Target, a COX assembly mitochondrial protein from leotiomyceta: MATETPSRPASLRNPMPLSAAQESEVKQLYYKRVRGLCAPEIKAFAECAVNRTVTATWICRTQRLAMNACMVAHAKPEEEDRAREEWFATHEERKRVRQEELAKVEERRAEVIRLMREDEKRPR

Starting design, an 87-residue minibinder: DSELKRVLKEIAKLDKRILPPALADNPFPDAGKERKKYKKLRKKLKDIAERLEDEKSDDKRVRKIYRMVMDAIDNVDSFLWLLKLMS

A model of the two together, with the target as the first chain:
Amino acid sequence: MATETPSRPASLRNPMPLSAAQESEVKQLYYKRVRGLCAPEIKAFAECAVNRTVTATWICRTQRLAMNACMVAHAKPEEEDRAREEWFATHEERKRVRQEELAKVEERRAEVIRLMREDEKRPR
Amino acid sequence: DSELKRVLKEIAKLDKRILPPALADNPFPDAGKERKKYKKLRKKLKDIAERLEDEKSDDKRVRKIYRMVMDAIDNVDSFLWLLKLMS
């Protein structure tokens, strides 16, 4: 009796555990994706709502409801899963870029220390 | 009566503080700080709403002010959700 157990992609169905810092990166990417999908609605609400008083916030109800509807439609586990997939797809490039930036910071720090030591040798 | 007058003064005091910062050119440079500010505002609005609910359900003026405060809470909630997405 053959039981069909579908083979799952190793990267999607058996993902390696992520650190807390990595989970935070995934969450930030998820937020960025939702903001991008709802950008027109967010802009419309923000432009209407800026500097309005409590008694005047009713005026922006249409824009608020449109923004909320868009965000509800996209702020779902499926979109977070897509953000996780994007995170994995871009992880090695982001790691390389971060390492390059840290090296630049270390070079700048070393140069500052060198200049400080030269200044200490000056008579004054 | 005197409580309603006190509530109206609190609402007027909060009036300009409910508004979000300008969004047109700036995407919330400190979303975490803004979230704390609006969470505190939400709590103040909710306390006012509870006091209005306790005072008089049959008074037309009280019901109108209650709906206004609840609408402001809804706006703050939507803005808090937006700020979360900007963090």

The site is helical. Binder helix 1 lies against the target from Ala46 to Val54, while helix 3 runs from target Trp58 past Arg64 to a largely hydrophobic patch around Tyr31, Val34, Ile42 and Met71. Nothing here is measured in a lab: the structures are computed, and each effect is judged from the predicted interface. Every substitution is in the binder and is made on the current lead, the best design so far.

## Design 1: positions 19 and 74

Leucine 19 (helix 1) and aspartate 74 (helix 3) both go to tryptophan. Leu19 grazes target Ala49 and Asn51, and Asp74 grazes target Arg64. The variant is predicted to bind worse. It cannot be placed reliably, so crowding by the large rings is only a guess.

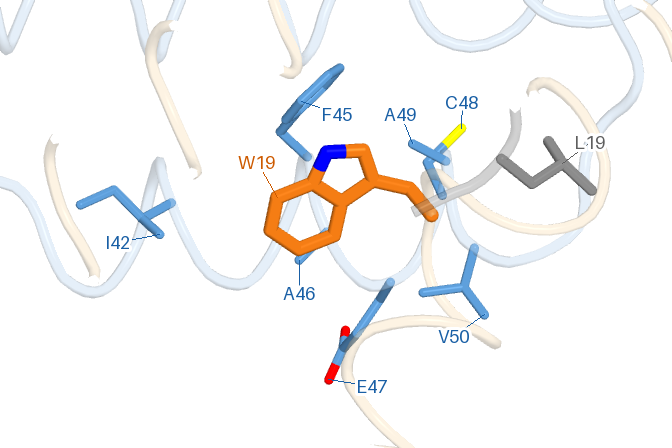
Leucine 19 (gray) to tryptophan (orange), overlaid on the earlier pose near target Phe45, Ala49 and Val50 (blue). Here and below, any dashes link polar atoms that lie close in one sampled model; the text goes by what most predictions agree on, which may be fewer bonds.

## Design 2: positions 19 and 81

Leucine 19 goes to aspartate, and tryptophan 81, which rests on target Met71 and Val72 from helix 3, goes to phenylalanine. Predicted engagement of the target weakens. No dependable pose emerges, and either the new charge or the smaller ring could be responsible.

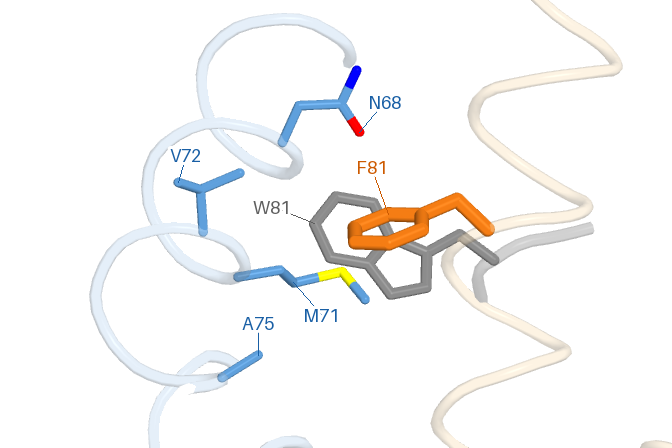
Tryptophan 81 to phenylalanine, beside target Met71, Val72 and Ala75.

## Design 3: position 15

Aspartate 15 in helix 1 goes to asparagine. The aspartate touches target Thr53 and hydrogen-bonds to the backbone of target Val54. This binder is expected to bind far more strongly and becomes the current lead.

Asn15 itself makes no steady contact. The pose shifts: binder Leu19 settles against target Phe45 and Val50, binder Leu23 reaches target Glu47, and binder Met68 leaves target Thr55. Possibly, releasing the aspartate's contacts lets helix 1 seat its leucines better.

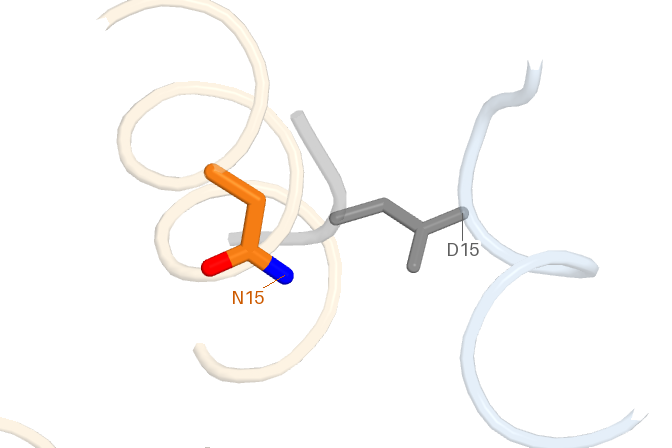
Aspartate 15 to asparagine, overlaid in the variant's pose, with no target residue near enough to draw.

## Design 4: positions 79 and 85

In helix 3, phenylalanine 79 goes to leucine and leucine 85 to valine. Phe79 touches target Phe45, while Leu85 nestles among target Tyr31, Val34, Arg35 and Met71. With both in place, modelled binding is far worse, and the placement is uncertain. Both side chains shrink, so lost hydrophobic contact is plausible at either site.

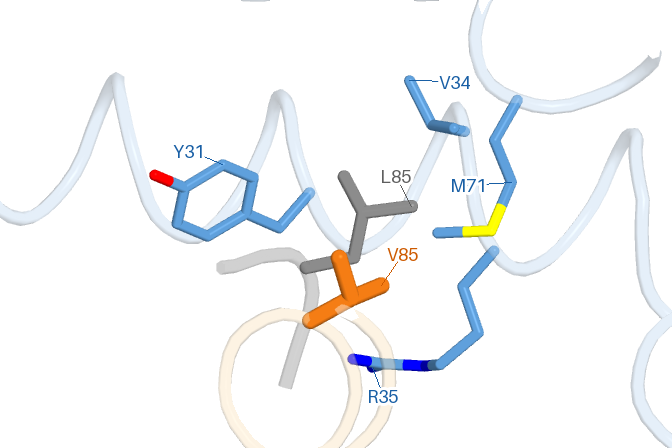
Leucine 85 to valine, among target Tyr31, Val34, Arg35 and Met71.

## Design 5: positions 19 and 85

Leucine 85 to valine is now paired with leucine 19 to tyrosine. In the current lead, Leu19 lies against target Phe45, Ala46, Ala49 and Val50. The variant is predicted to bind far worse and has no reliable pose. The short, branched valine is a suspect shared with design 4, but it is never tested alone.

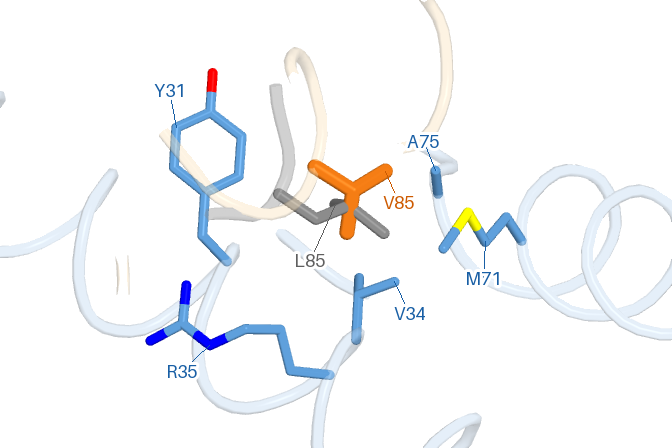
Leucine 85 to valine, near target Tyr31, Val34, Met71 and Ala75.

## Design 6: positions 20 and 82

Proline 20 (helix 1) goes to methionine and leucine 82 (helix 3) to tyrosine. Pro20 touches target Val50, and Leu82 sits against target Ile42 and Met67. Computed engagement falls sharply, leaving no trustworthy complex. Tyrosine may be too large here, or losing the proline may reshape helix 1.

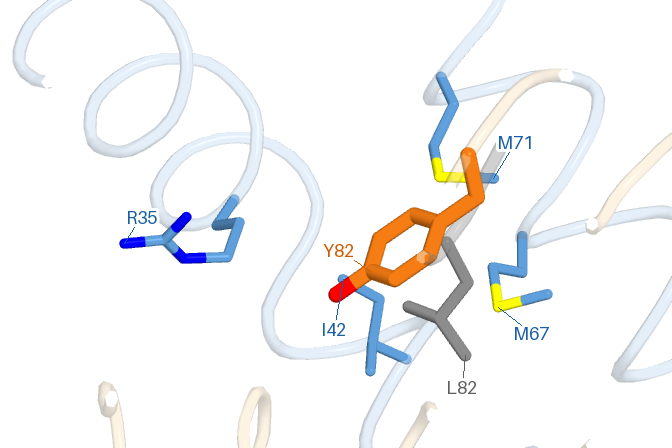
Leucine 82 to tyrosine, beside target Ile42, Met67 and Met71.

## Design 7: position 85

Leucine 85, in the patch around target Val34 and Met71, goes to aspartate. This binder is expected to bind far more weakly than the current lead. Asp85 touches only target Gln28 and Tyr31, the pose shifts, and binder Asp74 and Ser78 lose their hydrogen bonds to target Arg64. The likely cause is the cost of burying a charge among nonpolar side chains.

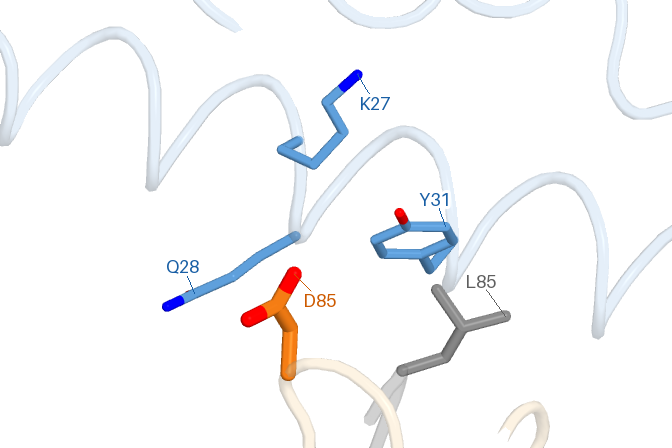
Leucine 85 to aspartate, overlaid in the variant's pose near target Lys27, Gln28 and Tyr31.

## Design 8: position 82

Leucine 82, against target Ile42 and Met67, goes to phenylalanine. With this substitution alone, predicted binding is far worse and no clear pose is found. Since phenylalanine is also hydrophobic, size or shape is probably the problem, which would fit the tyrosine in design 6 too.

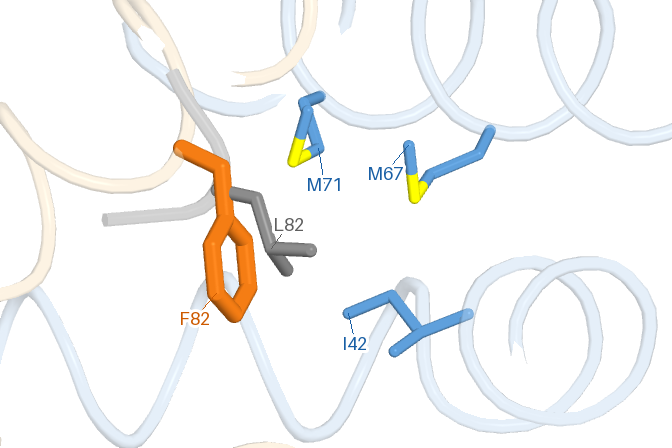
Leucine 82 to phenylalanine, facing target Ile42, Met67 and Met71.

## Design 9: positions 44 and 85

Lysine 44 in helix 2, which has no steady target contact, goes to arginine. Leucine 85, in the hydrophobic patch, goes to phenylalanine. The variant is predicted to bind better, and both substitutions are carried forward.

Phe85 keeps target Tyr31, Val34 and Met71, adds target Tyr30 and Ala75, and still hydrogen-bonds through its backbone to target Arg35. Binder Trp81 and Leu82 gain contact with target Val72 and Met71, respectively. The ring probably fills the patch more completely, though a contribution from Arg44 cannot be excluded.

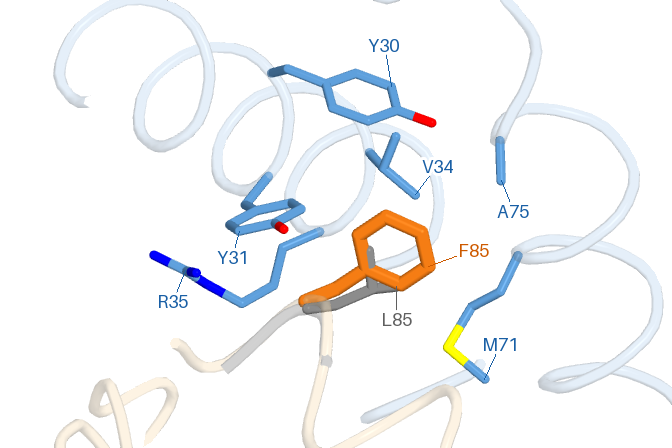
Leucine 85 to phenylalanine, among target Tyr30, Tyr31, Val34, Met71 and Ala75.

## Design 10: position 19

Leucine 19, lying on target Phe45, Ala46, Ala49 and Val50, goes to methionine. Modelled engagement wanes. Met19 only brushes target Val50, the pose shifts, and binder Leu23 loses target Glu47. Leucine's compact branch seems to suit this surface better than a flexible chain.

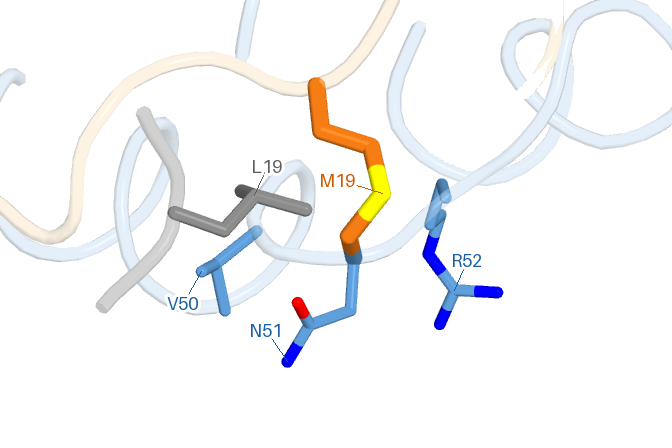
Leucine 19 to methionine, overlaid in the variant's pose near target Val50, Asn51 and Arg52.

## Design 11: positions 22 and 85

Alanine 22 in helix 1, lightly touching target Ile42 and Ala46, goes to aspartate. Phenylalanine 85, in the hydrophobic patch, goes to arginine. This binder is expected to bind far more weakly, and its position is unresolved. Both substitutions bring charge to nonpolar surfaces, so either could be at fault.

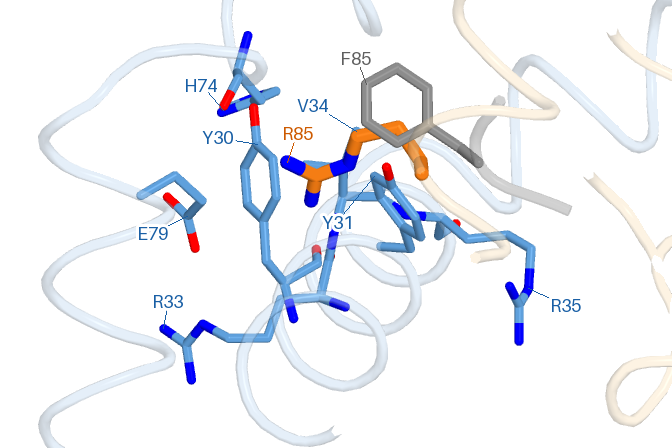
Phenylalanine 85 to arginine, overlaid on the earlier pose near target Tyr30, Tyr31, Val34 and Arg35.

## Design 12: position 78

Serine 78 in helix 3, which touches and hydrogen-bonds to target Arg64, goes to tyrosine. With tyrosine in place, computed binding is far worse, with no reliable pose. There is probably too little room between the helices for a ring.

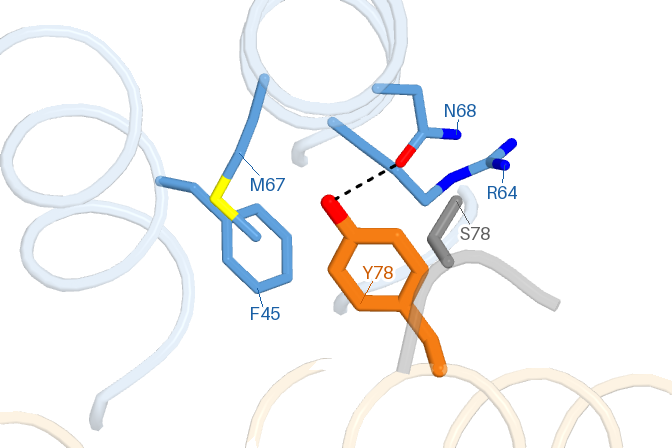
Serine 78 to tyrosine, among target Phe45, Arg64, Met67 and Asn68.

## Design 13: positions 25 and 57

Aspartate 25, a loop residue salt-bridged to target Arg35, goes to asparagine. Serine 57 in helix 2, without steady target contact, goes to aspartate. The variant is predicted to bind better and becomes the current lead.

Asn25 rests against target Arg35 and hydrogen-bonds to its backbone, while Asp57 stays off the interface. Binder Leu8, Ala12 and Leu23 gain contact with target Val54, Thr53 and Lys43, respectively. Trading the salt bridge for a backbone bond may draw helix 1 closer, although neither substitution is tested alone.

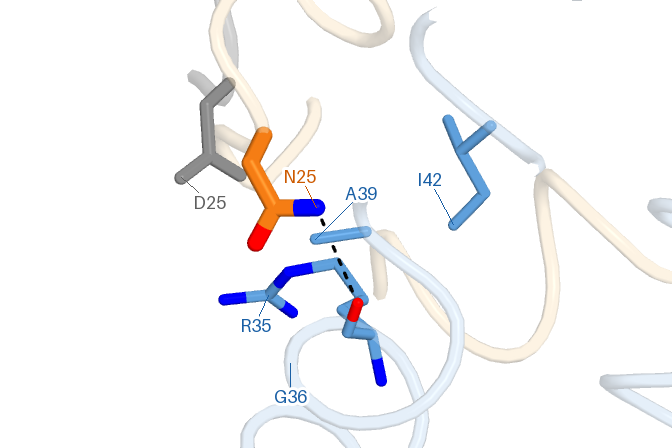
Aspartate 25 to asparagine, beside target Arg35, Gly36 and Ala39.

## Design 14: positions 25 and 78

Asparagine 25 goes to tyrosine and serine 78 to tryptophan. The old residues hydrogen-bond to target Arg35 and Arg64, respectively. Predicted engagement drops steeply, and no convincing pose remains. Bulk at binder position 78 would fit design 12, but losing Asn25 may matter as well.

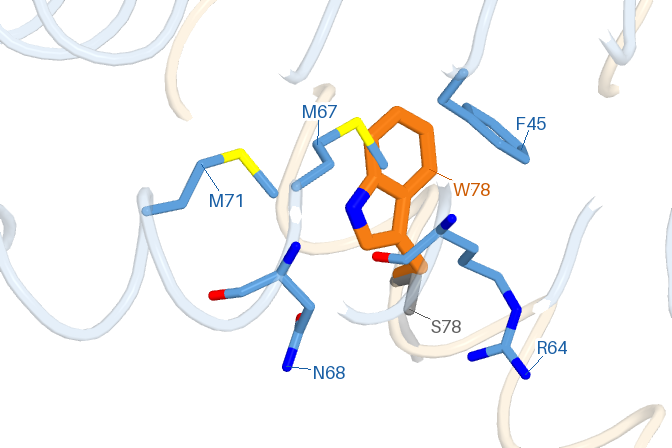
Serine 78 to tryptophan, overlaid on the earlier pose near target Phe45, Arg64, Met67 and Asn68.

## Design 15: positions 34 and 74

Glutamate 34 in helix 2, with no lasting target contact, goes to alanine. Aspartate 74, whose backbone hydrogen-bonds to target Arg64, goes to lysine. This binder is expected to bind more weakly. Lys74 touches target Arg64 without that bond, and binder Ala12, Pro20 and Met68 lose contacts. Repulsion between the positive charges is plausible, though the effect of Ala34 cannot be separated.

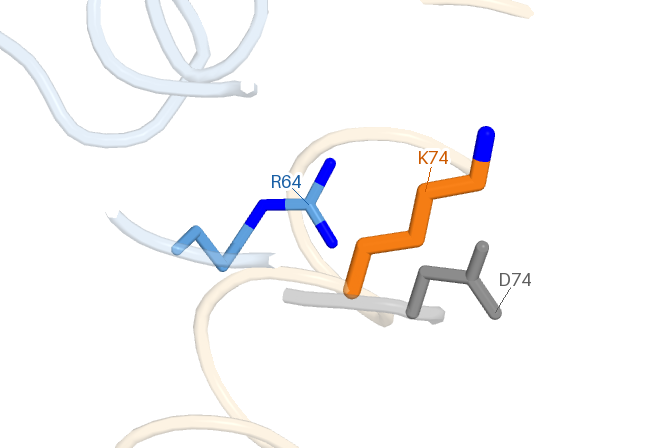
Aspartate 74 to lysine, next to target Arg64.

## Design 16: positions 12 and 23

In helix 1, alanine 12 goes to arginine and leucine 23 to isoleucine. Ala12 touches target Thr53, and Leu23 lies on target Lys43, Ala46 and Glu47. With both in place, modelled binding is far worse. Arg12 finds no steady partner, Ile23 only skims target Ala46, and binder Leu19 and Asn25 lose interactions. Either the long arginine or isoleucine's different branching may unseat the helix.

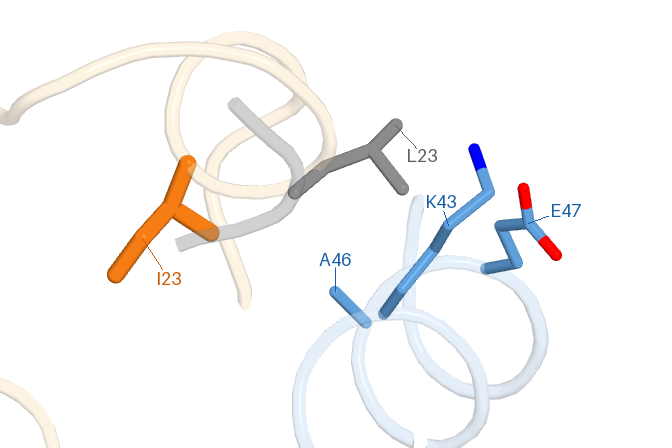
Leucine 23 to isoleucine, beside target Lys43, Ala46 and Glu47.

## What the predictions favor

The best overall is design 13, predicted to bind far better than the start. It carries aspartate 15 to asparagine, aspartate 25 to asparagine, lysine 44 to arginine, serine 57 to aspartate and leucine 85 to phenylalanine.

Final sequence: DSELKRVLKEIAKLNKRILPPALANNPFPDAGKERKKYKKLRKRLKDIAERLEDEKDDDKRVRKIYRMVMDAIDNVDSFLWLLKFMS

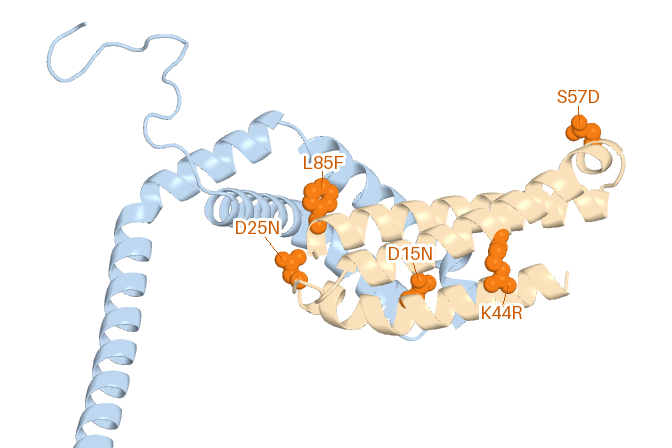
The final complex, with the target pale blue, the binder pale orange and the substituted side chains as orange spheres.

On binder helix 3, the predictions favor hydrophobic residues matched to the space available: phenylalanine at 85 for the patch around target Tyr31, but leucine at 82 against target Ile42 and Met67, with binder Phe79 and Trp81 alongside. Facing target Arg64, they favor a small polar serine at 78 and probably aspartate at 74. Binder Asp71, never varied, adds a salt bridge to target Arg61.

On binder helix 1 and the following loop, they favor neutral asparagine at 15, leucine at 19 and, less certainly, leucine at 23 and asparagine at 25. They argue against charge at 85, aromatic rings at 78 or 82, and assuming that a similar hydrophobic residue can stand in for a well-seated leucine.